# Substitutions in a minibinder against a TetR family protein

The target was a TetR family transcriptional regulator C-terminal domain-containing protein from Acanthopleuribacteraceae.

Target sequence: MKQDTKRLLLEKGLEILTRKGFNNTGIQEVLSAVGVPKGSFYHYFKSKEDFGLQVVDYYAQTSIDRMDRFMKDEAFPPLERLRRFFENAVKEMKENEFCGGCFIGNMSQEMGDLSESFEKKLERKWQASRSCIAHCLIAARQAGDLKLTCDADDLADFLLNAWQGALMRMKVTKSADPLELYLQIVFVDLLK

Starting minibinder, 64 residues: GITIKELYYFSEGQGPFPAVDEAFDHAFNMDDLLDRFERVADDDGNDDDTRAVARALIYRIRNS

Folding the sequences together gives this model.
């Protein structure tokens, strides 16, 4: 099946935006990577803002589906499902030489104060991710594997926030150390 | 109202203007594009033709 030009623009955009940020990326850079003229961009997207919002949608669909597959893998106890998700994320960061980090996290930091449309769309993505993790934490508690009594949604938010902090430090240490510390504290010390 | 696509084709028909092309390349949306064209038009470092095209684009945005 031929991959259409719009999908190529979204895929290449995701790659470049994750690395360079939204404001630091010109439309021409994305067009050159795909090999299309600027007039073609405005055939698919109303503006750079529209393009960025559609890249968020494109990424969110695949990332939520992937997270959901980990959280529903009944071959493993609930806390192991969660651990395996973050361990896989560490492996991916190593494969990317600790560059880029999390697209949604990066966009949240850059665009959250700059665009109400990005603010609202990114928050919806965070709420979906929180829900996936919270559901897994509830299952862990029901199985007797988690002793903490705090609200599952709040704990899921904390875990996501702490992961973003670890990724931030990873980008300037260029090492797995902040991510390994996250795994140690969360899965050995906190989620009991 | 007028779209960024329509503004781009108008600008393209006038010829290449690097400062205007830069505005299209980085502008976040129509409001940002307008702000950038205003800066191009107000910059005495830009030649007369460049500033004139920026003013024409501003006019089209404001009167569409």

The site on the target comprised a loop and helix running from Phe22 to Gln28, a helical patch around Lys38 and Tyr42, and the stretch from Lys46 to Glu49. The starting binder met it with helix 1, helix 2 and the following loop. All structures and changes in binding described here were computed, and none was measured. Each design was made from, and compared with, the working design, meaning the best one up to that point.

## Helix 2, its neighbours and the adjoining loop

Design 1 combined p.Tyr9Asn, p.Phe24Asp and p.Asp25Trp and was predicted to weaken binding greatly. It could not be placed reliably on the target. In the starting binder, Tyr9 in helix 1 only grazed target Gly39. In helix 2, the Phe24 backbone hydrogen-bonded to target Tyr42, and the Asp25 side chain to the backbone of target Ile27 and Gln28. A carboxylate suits exposed backbone amides, and tryptophan probably could not fill that role, although the substitutions were not separated.

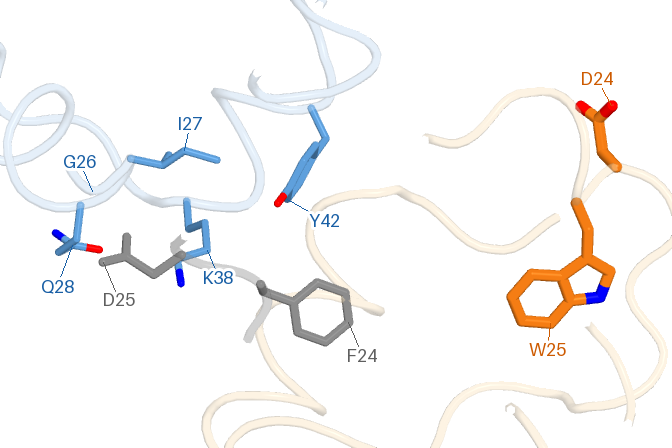
Binder p.Asp25Trp and p.Phe24Asp, overlaid on the earlier pose near target Ile27, Gln28 and Tyr42, with old side chains gray, new ones orange and target residues blue. Only one of the repeated predictions is pictured each time, with dashes for its possible hydrogen bonds; the text follows the consensus of the predictions, so the two can differ.

Design 2, with p.Tyr9Glu and p.Phe28Ala, was expected to be a stronger binder and became the working design. Binder Glu9 made no lasting contact. In the binder's loop, Phe28 had rested against target Phe22, Glu49, Met111, Ser115 and Phe118. Ala28 packed only against Phe22 but kept the backbone-to-backbone hydrogen bond with Glu49. New hydrogen bonds joined the binder backbone at Ala28 to target Ser47 and at His26 to target Lys48, while binder Asn29 let go of Glu49. The smaller side chain may have let the backbone settle into a better position.

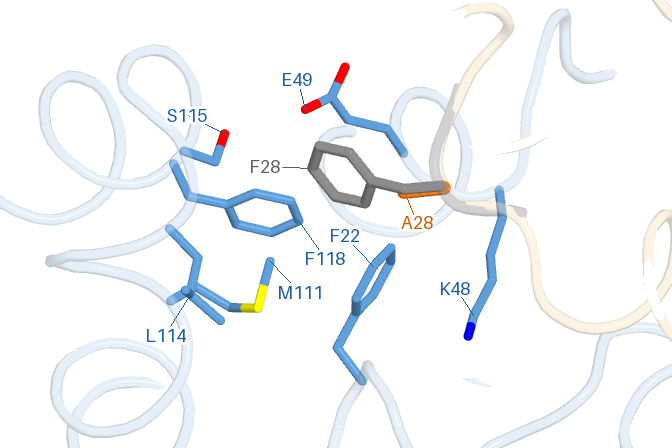
Binder p.Phe28Ala with target Phe22, Glu49, Met111 and Phe118.

In design 3, p.Pro16Val and p.His26Arg were together predicted to be helpful, and both were carried forward. Binder position 16, in a loop, had no persistent target contact before or after. Arg26 in helix 2 retained the backbone bond to target Lys48, lay against target Gly26 and hydrogen-bonded to the backbone of target Asn24. Binder Asn29 also regained its bond to target Glu49. Arginine's reach offered a plausible explanation, though an effect of Val16 on the fold could not be excluded.

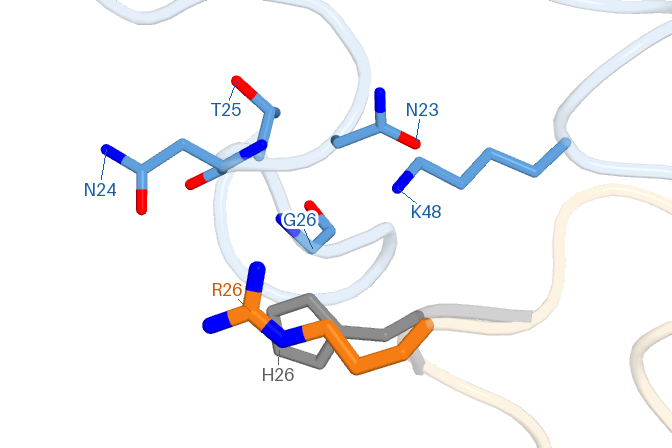
Binder p.His26Arg beside target Asn24, Gly26 and Lys48.

The pair p.Phe24Gln and p.Asn29Ser, design 4, was predicted to be harmful. Binder Gln24 only brushed target Ile27 and Tyr42, without the earlier backbone bond to Tyr42. Binder Ser29 lost the bond to target Glu49, perhaps because serine is shorter than asparagine.

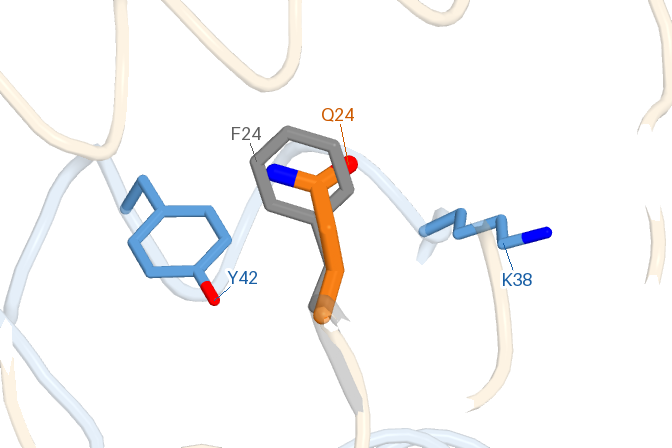
Binder p.Phe24Gln near target Lys38 and Tyr42.

Design 5 carried p.Lys5Tyr and p.Ala28Ile and was expected to be a much weaker binder. In helix 1, Tyr5 leaned on target Tyr42 as lysine had. Binder Ile28 added packing against target Glu49, but the backbone bonds from binder position 28 to target Ser47 and from binder Arg26 to target Lys48 disappeared. The branched side chain may have displaced the loop.

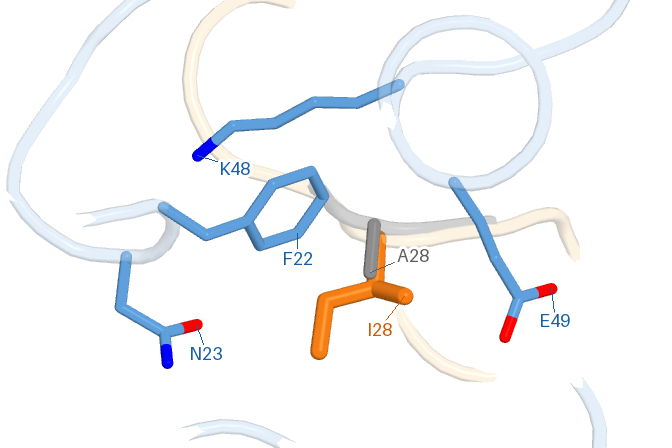
Binder p.Ala28Ile with target Phe22, Lys48 and Glu49.

## Helix 3 and the loop beyond it

Design 6 introduced p.Asp31Ser, p.Asp42Ala and p.Asp47Ser, which were predicted to be harmless, leaving binding about the same. These binder positions, in helix 3 and the next loop, had no sustained contact with the target in either form, which probably explained why removing their charges mattered little. The working design was kept.

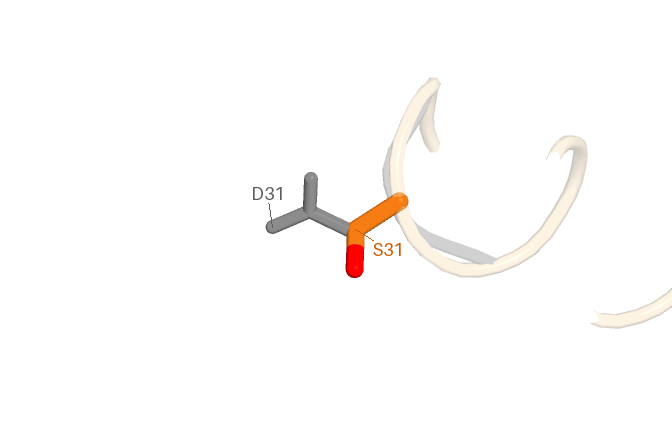
Binder p.Asp31Ser, with no target residue close enough to draw.

## Contacts around target Phe22, Tyr42 and Glu49

With p.Lys5Glu, p.Ala28Phe and p.Asn29Gly, design 7 was predicted to bind far more weakly. Binder Glu5 still lay against target Tyr42. The restored Phe28 recovered its broad contact with the target, including Met111 and Phe118, but the binder's backbone bonds to target Ser47 and Lys48 were lost. Binder Gly29 had no side chain to offer target Glu49. Extra hydrophobic packing apparently did not make up for the other changes.

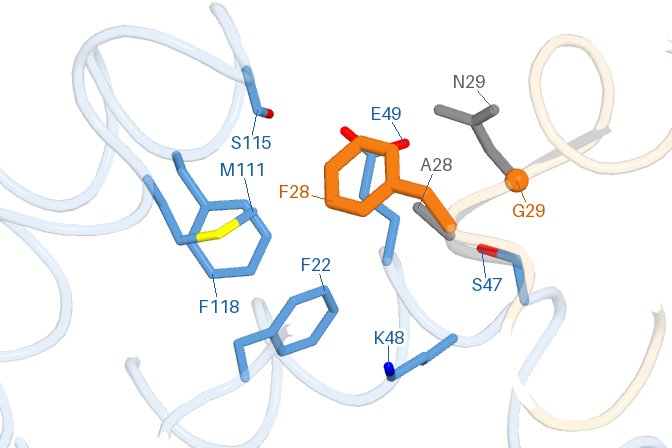
Binder p.Ala28Phe and p.Asn29Gly with target Phe22, Ser47, Glu49 and Phe118.

Design 8 brought together p.Tyr8Leu, p.Ala28Leu and p.Asn29Ser, a set predicted to be very harmful. In helix 1, Leu8 kept tyrosine's contacts with target Lys38 and Tyr42 but not Gly39. Binder Leu28 still touched target Phe22, yet the backbone bonds to target Ser47 and Lys48 vanished again, and binder Ser29 made no bond to Glu49. This repetition suggested that bulk at position 28 interfered with the seating of the backbone.

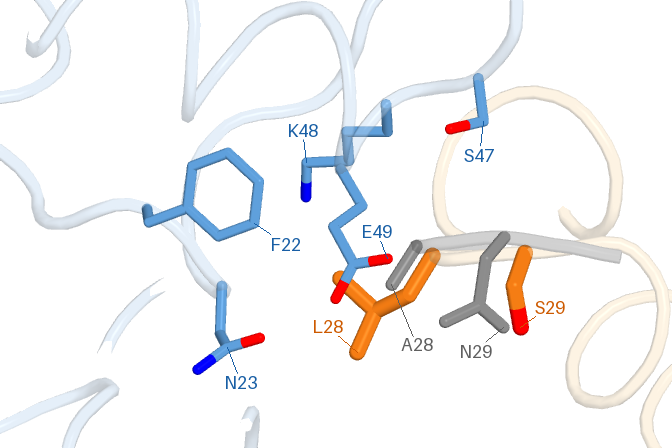
Binder p.Ala28Leu and p.Asn29Ser near target Phe22, Ser47 and Glu49.

For design 9, p.Ala27Phe, p.Ala28Leu and p.Asn29Met were predicted to weaken binding severely. No dependable bound arrangement emerged, so new contacts could not be read. Binder Ala27 had only skimmed target Lys48, while Ala28 and Asn29 had bonded to target Glu49. Consecutive large hydrophobic residues may have been too much for this closely fitted loop.

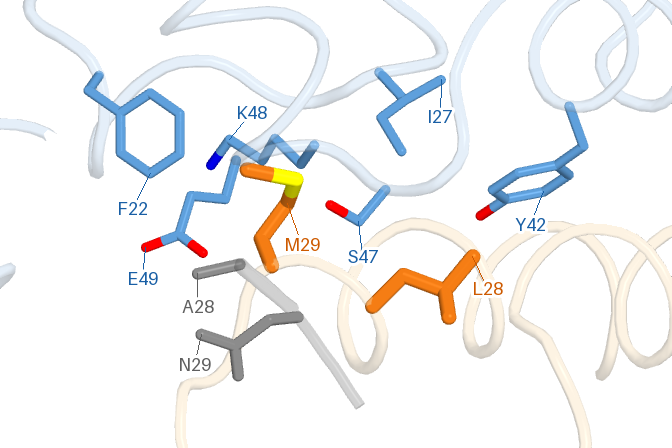
Binder p.Asn29Met and p.Ala28Leu, overlaid on the earlier pose beside target Phe22, Ser47 and Glu49.

Design 10, bearing p.Lys5Asp and p.Phe24Leu, was expected to be a far weaker binder. Binder Asp5 stayed against target Tyr42, but Leu24 lost the backbone bond to it, and binder Tyr8 came away from target Gly39. As with glutamine earlier, removing the ring at position 24 may have shifted the backbone. The charge reversal at position 5 could also have contributed.

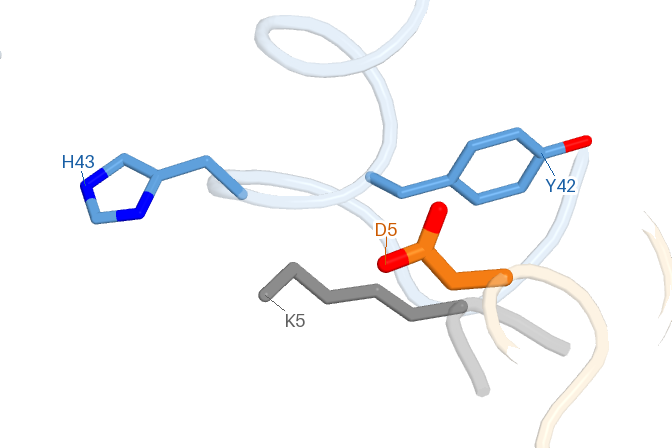
Binder p.Lys5Asp beside target Tyr42 and His43.

The substitutions p.Arg26Trp and p.Ala27Lys in design 11 were predicted to be highly harmful. The modelled complex was too uncertain to assign contacts. Tryptophan probably could not reproduce the bond from binder Arg26 to target Asn24, and binder Lys27 would have brought positive charge near target Lys48.

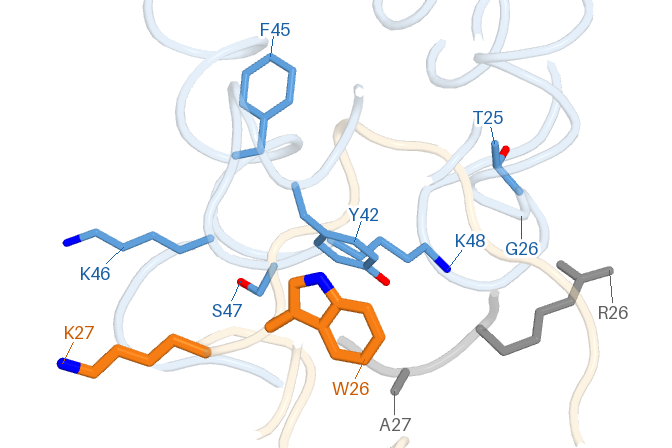
Binder p.Arg26Trp and p.Ala27Lys, overlaid on the earlier pose near target Gly26, Tyr42 and Lys48.

Design 12 paired p.Ala27Tyr with p.Ala28Asn and was predicted to weaken binding sharply. Binder Tyr27 packed against target Ile27 and Lys48 and hydrogen-bonded to Tyr42 and the Lys48 backbone. Binder Asn28 bonded to target Asn23 and Lys48. However, all the former contacts of Ala28 were gone, as were those from binder Tyr8, Arg26 and Asn29 to target Gly39, Lys48 and Glu49, respectively. The new bonds seemed a poor exchange for the original loop arrangement.

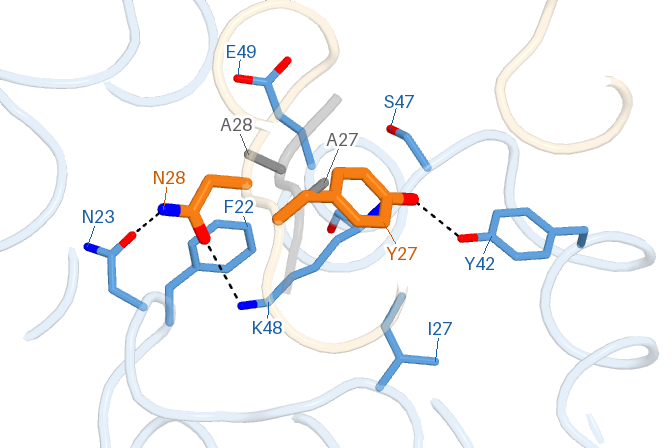
Binder p.Ala28Asn and p.Ala27Tyr with target Asn23, Ile27, Tyr42 and Lys48.

## Helix 2 and the loop, from target Ile27 to Glu49

In design 13, p.Phe24Tyr and p.Asp25Tyr gave what was expected to be a much weaker binder. Binder Tyr24 preserved the backbone bond to target Tyr42 and added packing there. Binder Tyr25 kept its main-chain bond to target Ile27, but its ring merely lay against Ile27 and Gln28, where aspartate had hydrogen-bonded to their backbone. Loss of the carboxylate was thus the likelier cause.

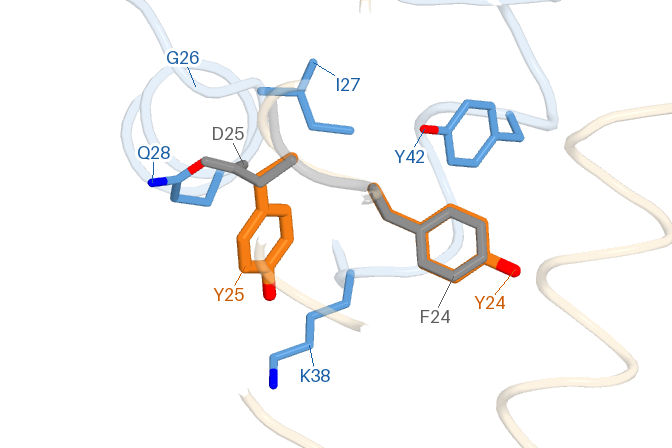
Binder p.Asp25Tyr and p.Phe24Tyr with target Ile27, Gln28 and Tyr42.

Design 14 contained p.Lys5Met and p.Phe24Trp, together predicted to be very harmful. Both new side chains rested on target Tyr42, but binder position 24 lost its backbone bond to that residue. Tryptophan may have been too large to preserve the geometry, and the loss of lysine's charge was another possible cost.

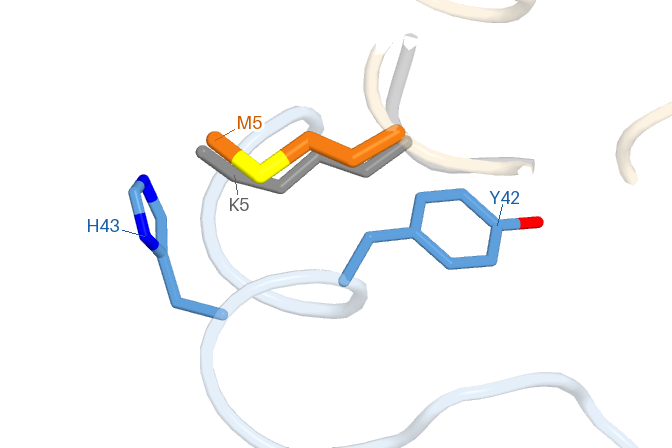
Binder p.Lys5Met near target Tyr42 and His43.

Combining p.Ala28Gly and p.Asn29Asp in design 15 was predicted to weaken binding. Binder Gly28 maintained the backbone bonds to target Ser47 and Glu49 but, lacking a methyl group, no longer packed against target Phe22. Binder Asp29 replaced a hydrogen bond to Glu49 with a nearby negative charge, which was probably repulsive.

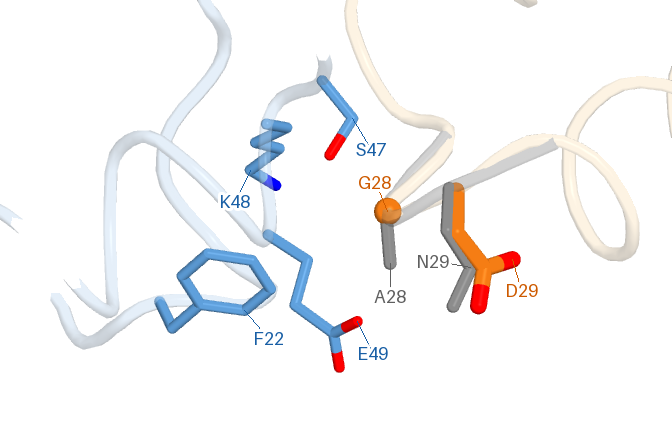
Binder p.Ala28Gly and p.Asn29Asp with target Phe22, Ser47 and Glu49.

Design 16 carried p.Asp21Asn, p.Asp31Ser and p.Arg60Met and was predicted to strengthen binding, so it became the working design. In helix 2, Asn21 only grazed target Lys38, to which the Asp21 backbone had bonded, and binder Tyr8 lost its contact with target Gly39. Binder positions 31 and 60, in helices 3 and 4, remained without stable target contacts. The contacts did not explain the gain.

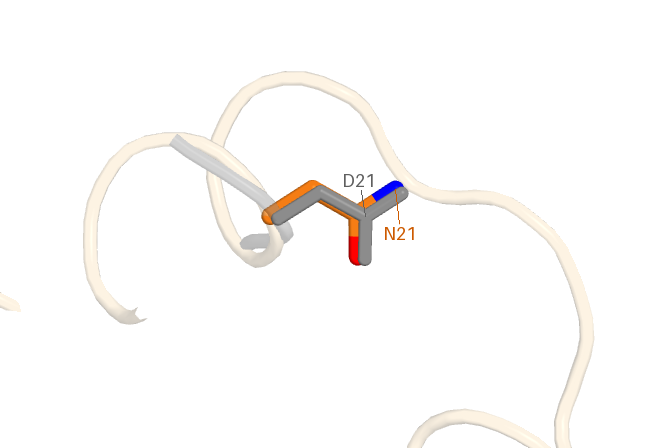
Binder p.Asp21Asn, with no target residue near enough to be shown.

With p.Asp25Val and p.Ala27Glu, design 17 was expected to be a far weaker binder. Its position on the target was unresolved. Valine could not supply the side-chain bonds from binder Asp25 to the backbone of target Ile27 and Gln28, a plausible cause, although the effect of binder Glu27 remained unknown.

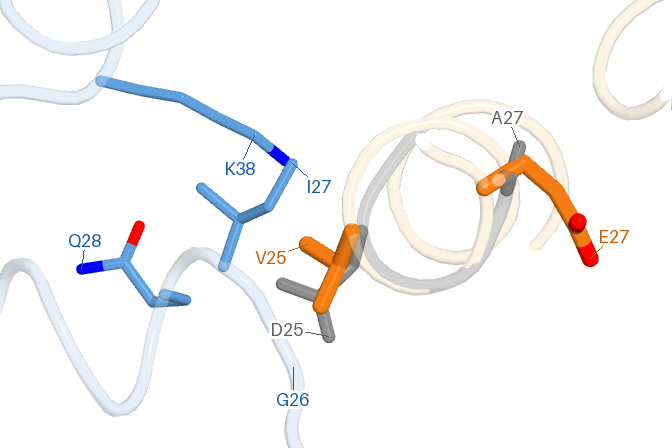
Binder p.Asp25Val and p.Ala27Glu, overlaid on the earlier pose by target Gly26, Ile27 and Gln28.

Design 18 combined p.Asp25Ser, p.Arg26Leu and p.Asn29Arg and was predicted to weaken binding greatly. It yielded no trustworthy complex. In the working design, Asp25 bonded to target Ile27 and Gln28, the Arg26 backbone to target Lys48, and Asn29 to target Glu49. Changing them together probably disturbed too much of this polar network.

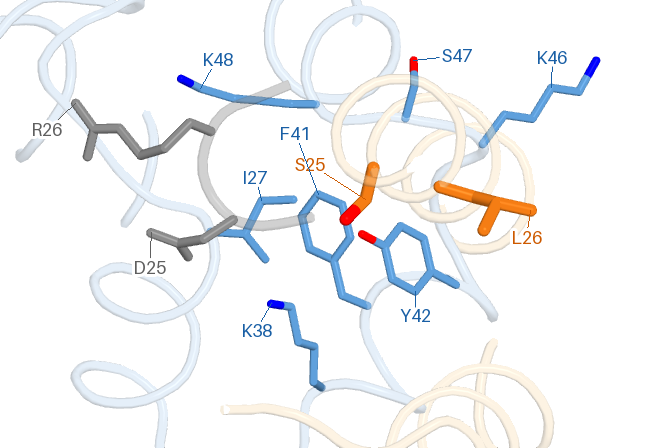
Binder p.Asp25Ser and p.Arg26Leu, overlaid on the earlier pose near target Ile27, Tyr42 and Lys48.

## The whole interface

The best overall was design 16, which was expected to be a much stronger binder than the start and had a confidently modelled interface. It carried p.Tyr9Glu, p.Pro16Val, p.Asp21Asn, p.His26Arg, p.Phe28Ala, p.Asp31Ser and p.Arg60Met.

Final sequence: GITIKELYEFSEGQGVFPAVNEAFDRAANMSDLLDRFERVADDDGNDDDTRAVARALIYMIRNS

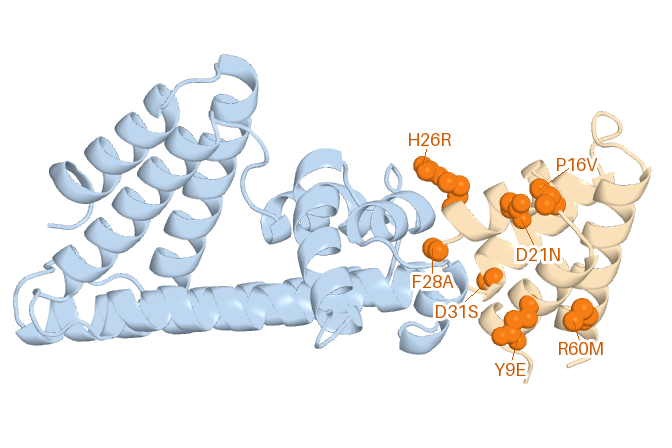
The final complex, with the target pale blue, the binder pale orange and side chains that differ from the start as orange spheres.

Because substitutions always came in groups, the preferences at single positions were inferences. In binder helix 1, the predictions favored keeping Ile4, Lys5 and Tyr8 around target Tyr42, though Ile4 was never varied. In helix 2, they favored a short carboxylate, Asp25, against the backbone of target Ile27 and Gln28. They also favored the long, positively charged Arg26, although only its backbone bond to target Lys48 persisted in the final model. Binder Phe24 was not among the final contacts, but every design that replaced it fared worse.

In the binder's loop, the predictions favored small residues. Ala27 stayed, and Ala28 reached target Phe22 while its backbone bonded to target Ser47 and Glu49. The neutral amide of binder Asn29 suited Glu49. The predictions argued against removing the carboxylate at binder position 25, placing negative charge at 29, or enlarging 27 and 28 to gain packing at the expense of backbone hydrogen bonds.